# A minibinder against an Alteromonadales Arm DNA-binding domain

## The starting design and its site

The starting design was a helical minibinder of 69 residues, set against an Arm DNA-binding domain-containing protein from Alteromonadales.

Target sequence: MSLSDNKLRNIKAPYTGKRELADRDGLTARITANAIITFNYRFRWQGKQQRIKIGRYPDIKLADARIKTGEYRQALLDGFDPLLN

Starting design: MSSEELLREFREIVRRYLRKNRGKSKEEVRRELNKIMEEFFEKNPGKVSSVELFIIAYREYKAWKRARQ

In silico complex, binder last:
């Protein structure tokens, strides 16, 4: 159900598994065939699914991605609009 | 002007607004910061992302809230 450092370290090219793995609180990891792992924050805003790119693993580690997710989540709860449309 | 220079300019606009508005409610400040972000984004199309502005404004807002205590 959630990500782990071991799961992420074991992702190798060529990658044929699930292209998107969920963590919690809207954090996801998107994985390419070349094993490029990008963290995103997924949320709904005004009836639409939205994504904010957090960064690429391992430049951004799982723990840091979770901290960023919490920051985005708290900003939305405080009424800040990330899309400006 | 570079993206980094624009983001620095935006942060200063936000900081200046917040310094002048220590007495306003959290709701008023949030509304005005959303407007400031929208205006800056519209004046600089394709040069900054709304997410970059959003995070700068929210971090400054949090600092402003803490400084009021």
């Amino acid at each position: 159900m959630s990500l782990s450092d071991n799961k992420l370290r074991n992702i190798k090219a060529p990658y044929t598994g699930k292209r998107e793995l969920a963590d919690r609180d809207g954090l996801t990891a998107r994985i390419t065939a070349n094993a490029i792992i990008t963290f995103n924050y997924r949320f709904r805003w005004q009836g639409k699914q939205q994504r904010i790119k957090i960064g690429r693993y391992p430049d951004i580690k799982l723990a840091d991605a979770r901290i960023k997710t919490g920051e985005y989540r708290q900003a939305l709860l405080d009424g800040f609009d990330p899309l400006l449309n | 002007m570079s993206s980094e220079e624009l983001l620095r300019e935006f942060r200063e606009i936000v900081r200046r607004y917040l310094r002048k508005n220590r007495g306003k409610s959290k709701e008023e400040v949030r509304r005005e910061l959303n407007k400031i972000m929208e205006e800056f984004f519209e004046k600089n199309p394709g040069k900054v992302s709304s997410v970059e502005l959003f995070i700068i404004a929210y971090r400054e807002y949090k600092a402003w809230k803490r400084a009021r205590q």

Every structure here, and every gain, loss or neutral effect, was a computational estimate rather than a measurement.

The binder sat across a target helix carrying E71, Y72, Q74, A75, L76 and D78, and the following loop, G79 to L84. From the binder's helix 2, R30 and L33 lay against target F80, N34 hydrogen-bonded to the backbone of target G79, and M37 and F41 covered target L84.

On the binder's helix 3, S50 hydrogen-bonded to the backbone of target P82, V51 reached target Y72 and the strand residue I52, and F54 nestled between the target's helix and loop. Binder I55, Y58, R59 and Y61 continued along the site. Each mutant was made from, and compared with, the best design so far, called the working design.

## Helix 3 and the target's helix

Once N34→V and Y58→H were made, the predicted interaction with the target was undermined. Binder Y58 had rested against target Q74, A75, D78 and F80 and hydrogen-bonded to D78. Histidine keeps a polar ring, but valine cannot reproduce the side-chain hydrogen bond from N34 to target G79. The mutant had no reliable pose, and this pair alone could not show which mutation mattered.

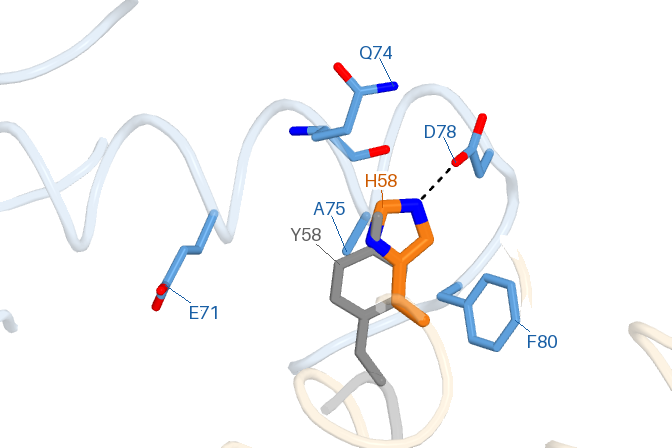
Y58→H beside target Q74, A75, D78 and F80, with the old side chain in gray, the new one in orange and target residues in blue. These views use one predicted model apiece and draw its polar contacts as dashes; the description keeps to bonds found in a majority of the models.

I55→K with R59→L rendered the binder less potent at binding the target in the prediction. Binder I55 had leaned on target Y72, while R59 formed a salt bridge with target E71, albeit near the like-charged K68. The pair put a charge at a hydrophobic contact and removed the salt bridge. Either might have hurt, but the new placement was too uncertain to tell.

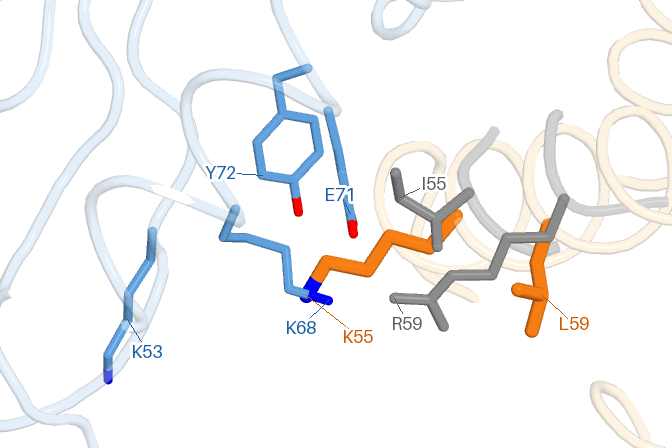
I55→K and R59→L with target K53, K68, E71 and Y72.

Bearing R30→F and Y58→R, the binder was predicted to bind less strongly. Binder R30 had lain along target G79 and F80. Phenylalanine might have suited F80, and arginine at 58 might have paired with target D78, but no dependable pose supported either idea. Replacing the ring at 58 with a long, flexible chain was one possible cost.

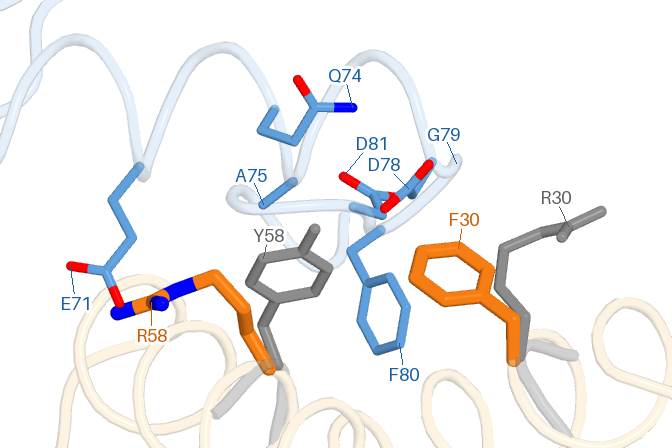
R30→F and Y58→R, laid onto the earlier design's pose, near target Q74, A75, D78, G79 and F80.

I55→P was expected to weaken the complex. Proline lacks the backbone NH that a helix needs, so it probably distorted the binder's helix 3 as well as altering the contact with target Y72. The mutant could not be placed with confidence.

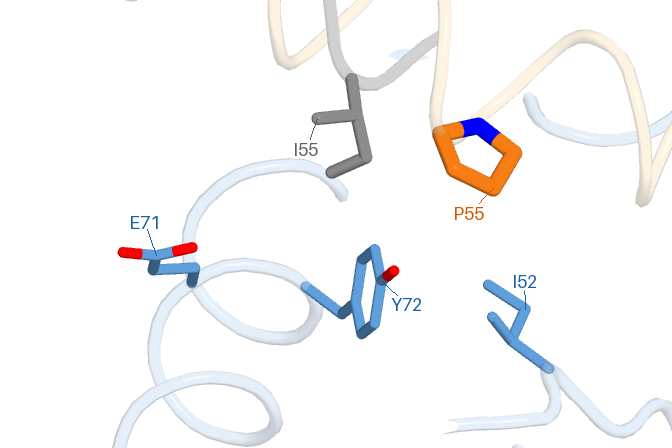
I55→P with target I52, E71 and Y72.

With S50→L and Y58→E in place, the modelled interaction was weakened and the pose became uncertain. Leucine has no hydroxyl to offer the backbone of target P82, and glutamate would bring a negative charge close to target D78. Both were plausible liabilities, and the starting design remained the working design.

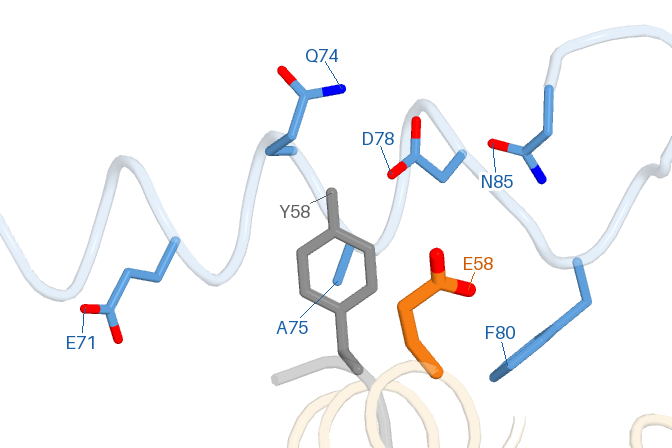
Y58→E with target E71, Q74, A75, D78, F80 and N85.

Y58→H alone made the binder a more potent partner in the prediction, and it was carried forward. Histidine kept tyrosine's contacts with target Q74, A75, D78 and F80, including the hydrogen bond to D78. Around it, binder F54 now reached target L76, A57 met target F80, and Y61 met target D78. The smaller ring may have let helix 3 settle closer. The result also pointed to N34→V as the harmful half of the first mutant.

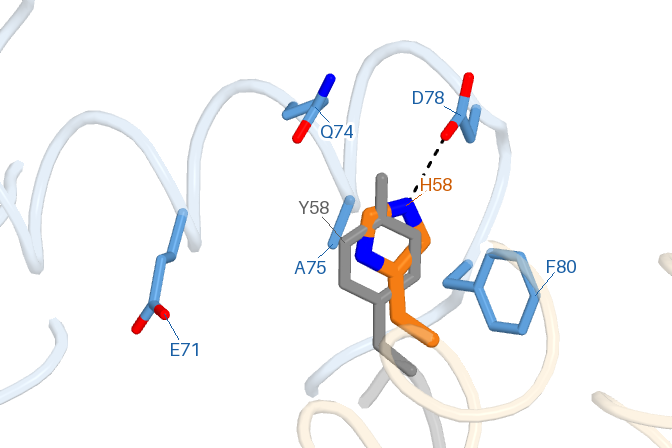
Y58→H with target E71, Q74, A75, D78 and F80.

Carrying I55→M, the binder was predicted to bind with about the same strength. Methionine stayed on target Y72 and extended to E71, while a hydrogen bond from binder K62 to target Q74 disappeared. The position evidently tolerated another sizeable hydrophobic side chain, but the working design kept its isoleucine.

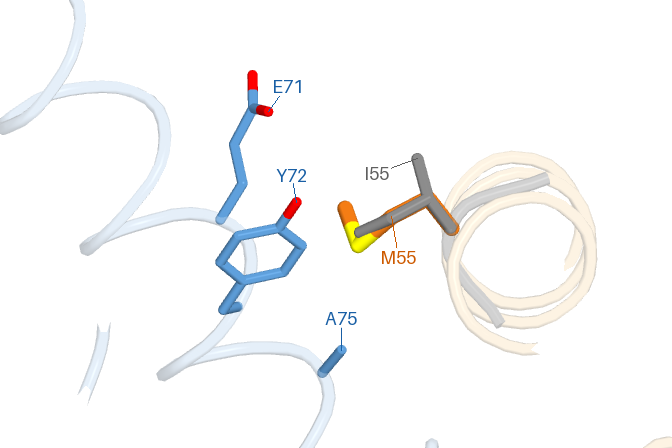
I55→M with target E71, Y72 and A75.

## Around the target's loop

L33→F together with E38→N was expected to weaken the complex. Binder L33 had sat against target F80, and E38 only grazed target L84. A rigid phenyl ring may have crowded F80, and asparagine is less favorable in a helix than glutamate. Without a trustworthy pose, neither explanation could be checked.

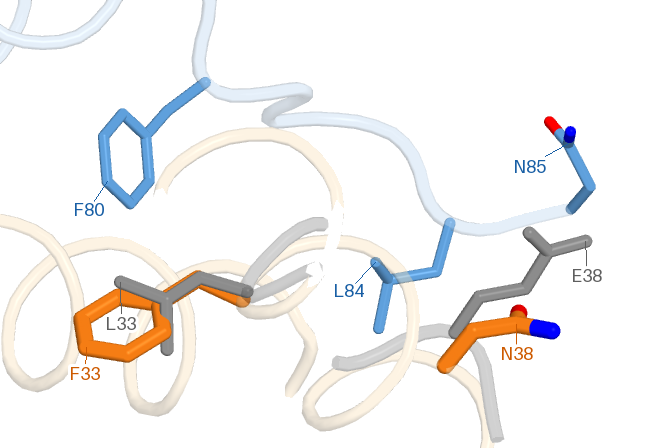
L33→F and E38→N with target F80, L84 and N85.

Once S50→V and R59→H were introduced, the predicted interaction was severely undermined, leaving no clear placement. Valine could not make serine's hydrogen bond to target P82, and the shorter, mostly neutral histidine was unlikely to keep the salt bridge to target E71. Both positions had now changed in unfavorable mutants before, but never alone.

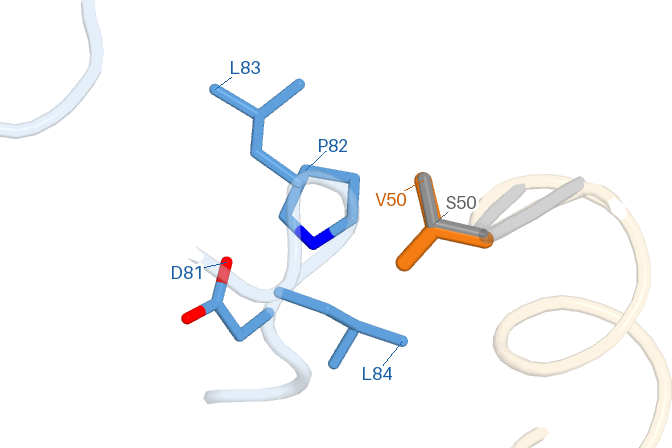
S50→V, laid onto the earlier design's pose, with target D81, P82, L83 and L84.

E38→Q with F54→W rendered the binder far more potent in the prediction, and both mutations entered the working design. Tryptophan kept phenylalanine's contacts with target Y72, A75, L76, F80, D81 and P82, reached I52, and hydrogen-bonded to the backbone of F80. Its indole offers both a larger hydrophobic face and an NH donor, which seemed to suit a pocket bordered by loop backbone.

Binder Q38 made fuller contact with target L84 than glutamate had, and hydrogen-bonded to the backbone of target N85. Binder V51 lost touch with target Y72. Since both new side chains gained interactions, the credit could not be divided.

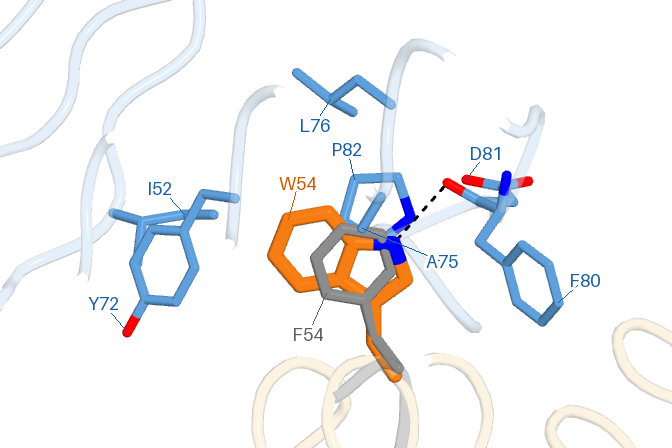
F54→W with target I52, Y72, A75, L76, F80, D81 and P82.

Bearing R30→Y and L53→I, the binder was predicted to bind far less strongly. Binder Y30 still touched target F80 but no longer G79, while I53 pressed on target L84, which leucine had only brushed. Elsewhere, binder S50 lost its hydrogen bond to target P82, and W54 lost contact with target D81. The pair seemed to have shifted the binder's seat on the loop, at a cost the new contact did not repay.

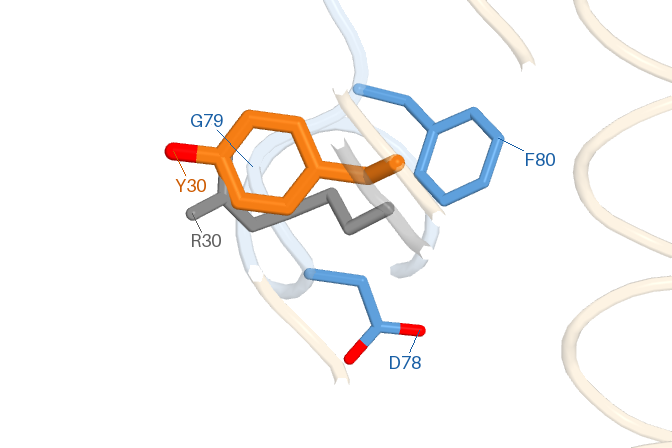
R30→Y with target D78, G79 and F80.

A57→Y was expected to weaken the complex greatly. The methyl group of binder A57 had sat directly against target F80, which L33, W54, H58 and Y61 also surrounded. There was probably no room for a tyrosine ring, although the pose was too uncertain to show a clash.

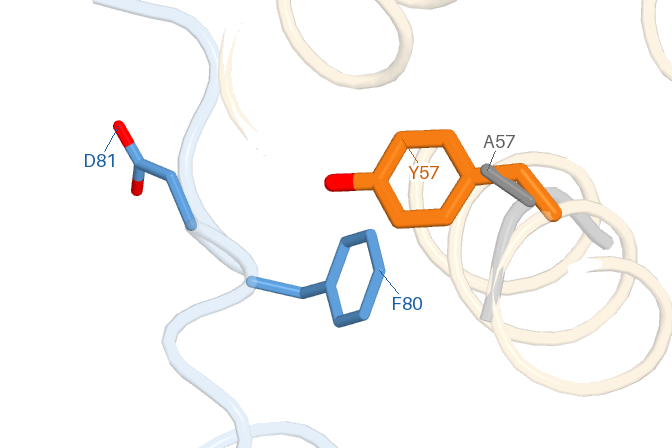
A57→Y with target F80 and D81.

After L33→R and E42→A, the modelled interaction was much weaker, and no convincing pose remained. Binder E42 had made only glancing contact with target N85, whereas L33 helped enclose target F80. A charge in that hydrophobic cluster was the likelier problem, though it was not tested separately.

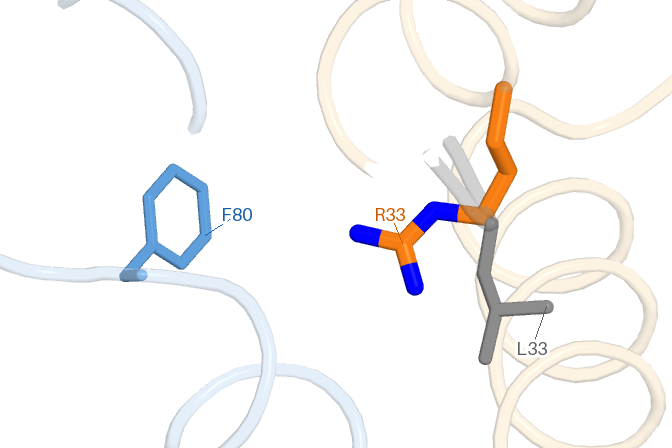
L33→R with target F80.

## The flanks of target Y72 and D78

I55→M with Y61→W made the binder more potent in the prediction, and both were kept. Binder M55 touched only target Y72, where isoleucine had by then also reached E71. Binder W61 covered target D78 and F80 as tyrosine had, with a broader ring. Binder R30 gained a hydrogen bond to the backbone of target G79, and V51 regained target Y72.

Binder F41 left target N85, and R59 lost both its salt bridge to target E71 and its closeness to K68, so that bridge appeared dispensable here. Because I55→M had been neutral alone, tryptophan may have driven the gain, but that comparison came from an earlier working design and Y61→W was never isolated.

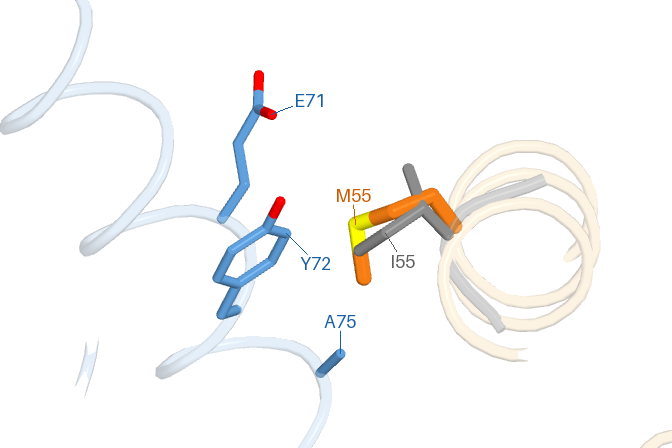
I55→M with target E71, Y72 and A75.

With M55→G and H58→F, the binder was predicted to bind much less strongly and had no well-defined pose. Glycine removed the side chain resting on target Y72 and tends to loosen a helix. Phenylalanine kept a ring at 58 but could not hydrogen-bond to target D78, as tyrosine and histidine both had. Either loss could have contributed.

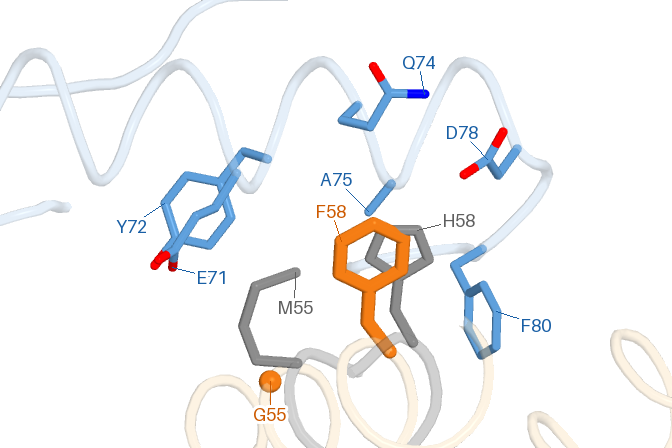
M55→G and H58→F with target E71, Y72, Q74, A75, D78 and F80.

V51→A was expected to weaken the complex sharply. Binder V51 had filled the space against target I52 and Y72, and alanine scarcely reached either. Losing just two methyl groups probably left a gap beside the pocket holding binder W54.

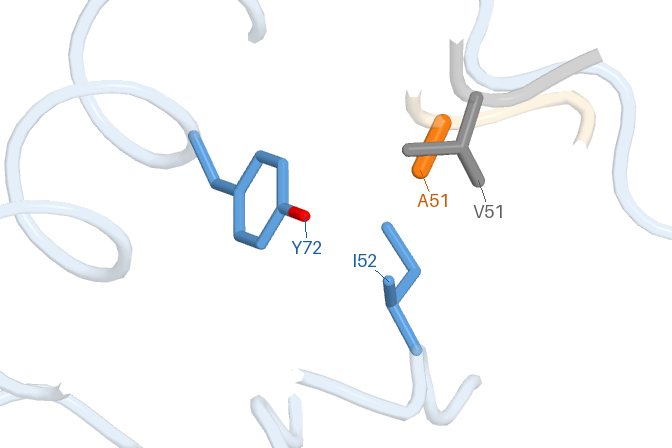
V51→A with target I52 and Y72.

## The resulting interface

The best design overall carried E38→Q, F54→W, I55→M, Y58→H and Y61→W. It was predicted to bind far better than the starting design, with a confidently modelled interface.

Final design: MSSEELLREFREIVRRYLRKNRGKSKEEVRRELNKIMQEFFEKNPGKVSSVELWMIAHREWKAWKRARQ

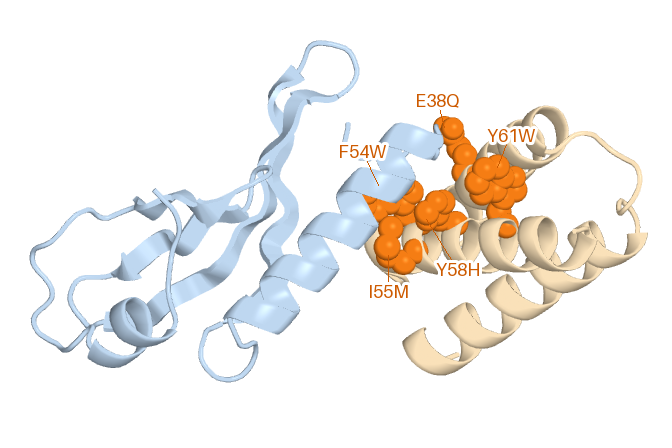
The whole final complex, with the target in pale blue, the binder in pale orange and the side chains that differ from the start as orange spheres.

In this model, binder M37, Q38 and F41 lay against target L83 rather than L84, and binder N34 hydrogen-bonded to the backbone of both G79 and D81 on the target.

The predictions favored a binder that enclosed target F80 and filled the pocket between the target's helix and loop. That meant tryptophan at binder position 54, leucine at 33, a small residue at 57 and a large aromatic at 61. Target I52 and Y72 were suited by valine at 51, with isoleucine or methionine at 55 also covering Y72. At 58, a ring able to hydrogen-bond to target D78 was preferred, histidine over tyrosine. Binder R30, N34 and S50 supplied polar partners for the loop's backbone, with Q38 alongside the loop.

The clearest things to avoid were bulk at 57, alanine at 51 and proline at 55. On weaker evidence from paired mutations, the predictions also disfavored hydrophobic replacements at 34 and 50, aromatics at 30, phenylalanine or arginine at 33, glycine or lysine at 55, and charged or purely nonpolar side chains at 58.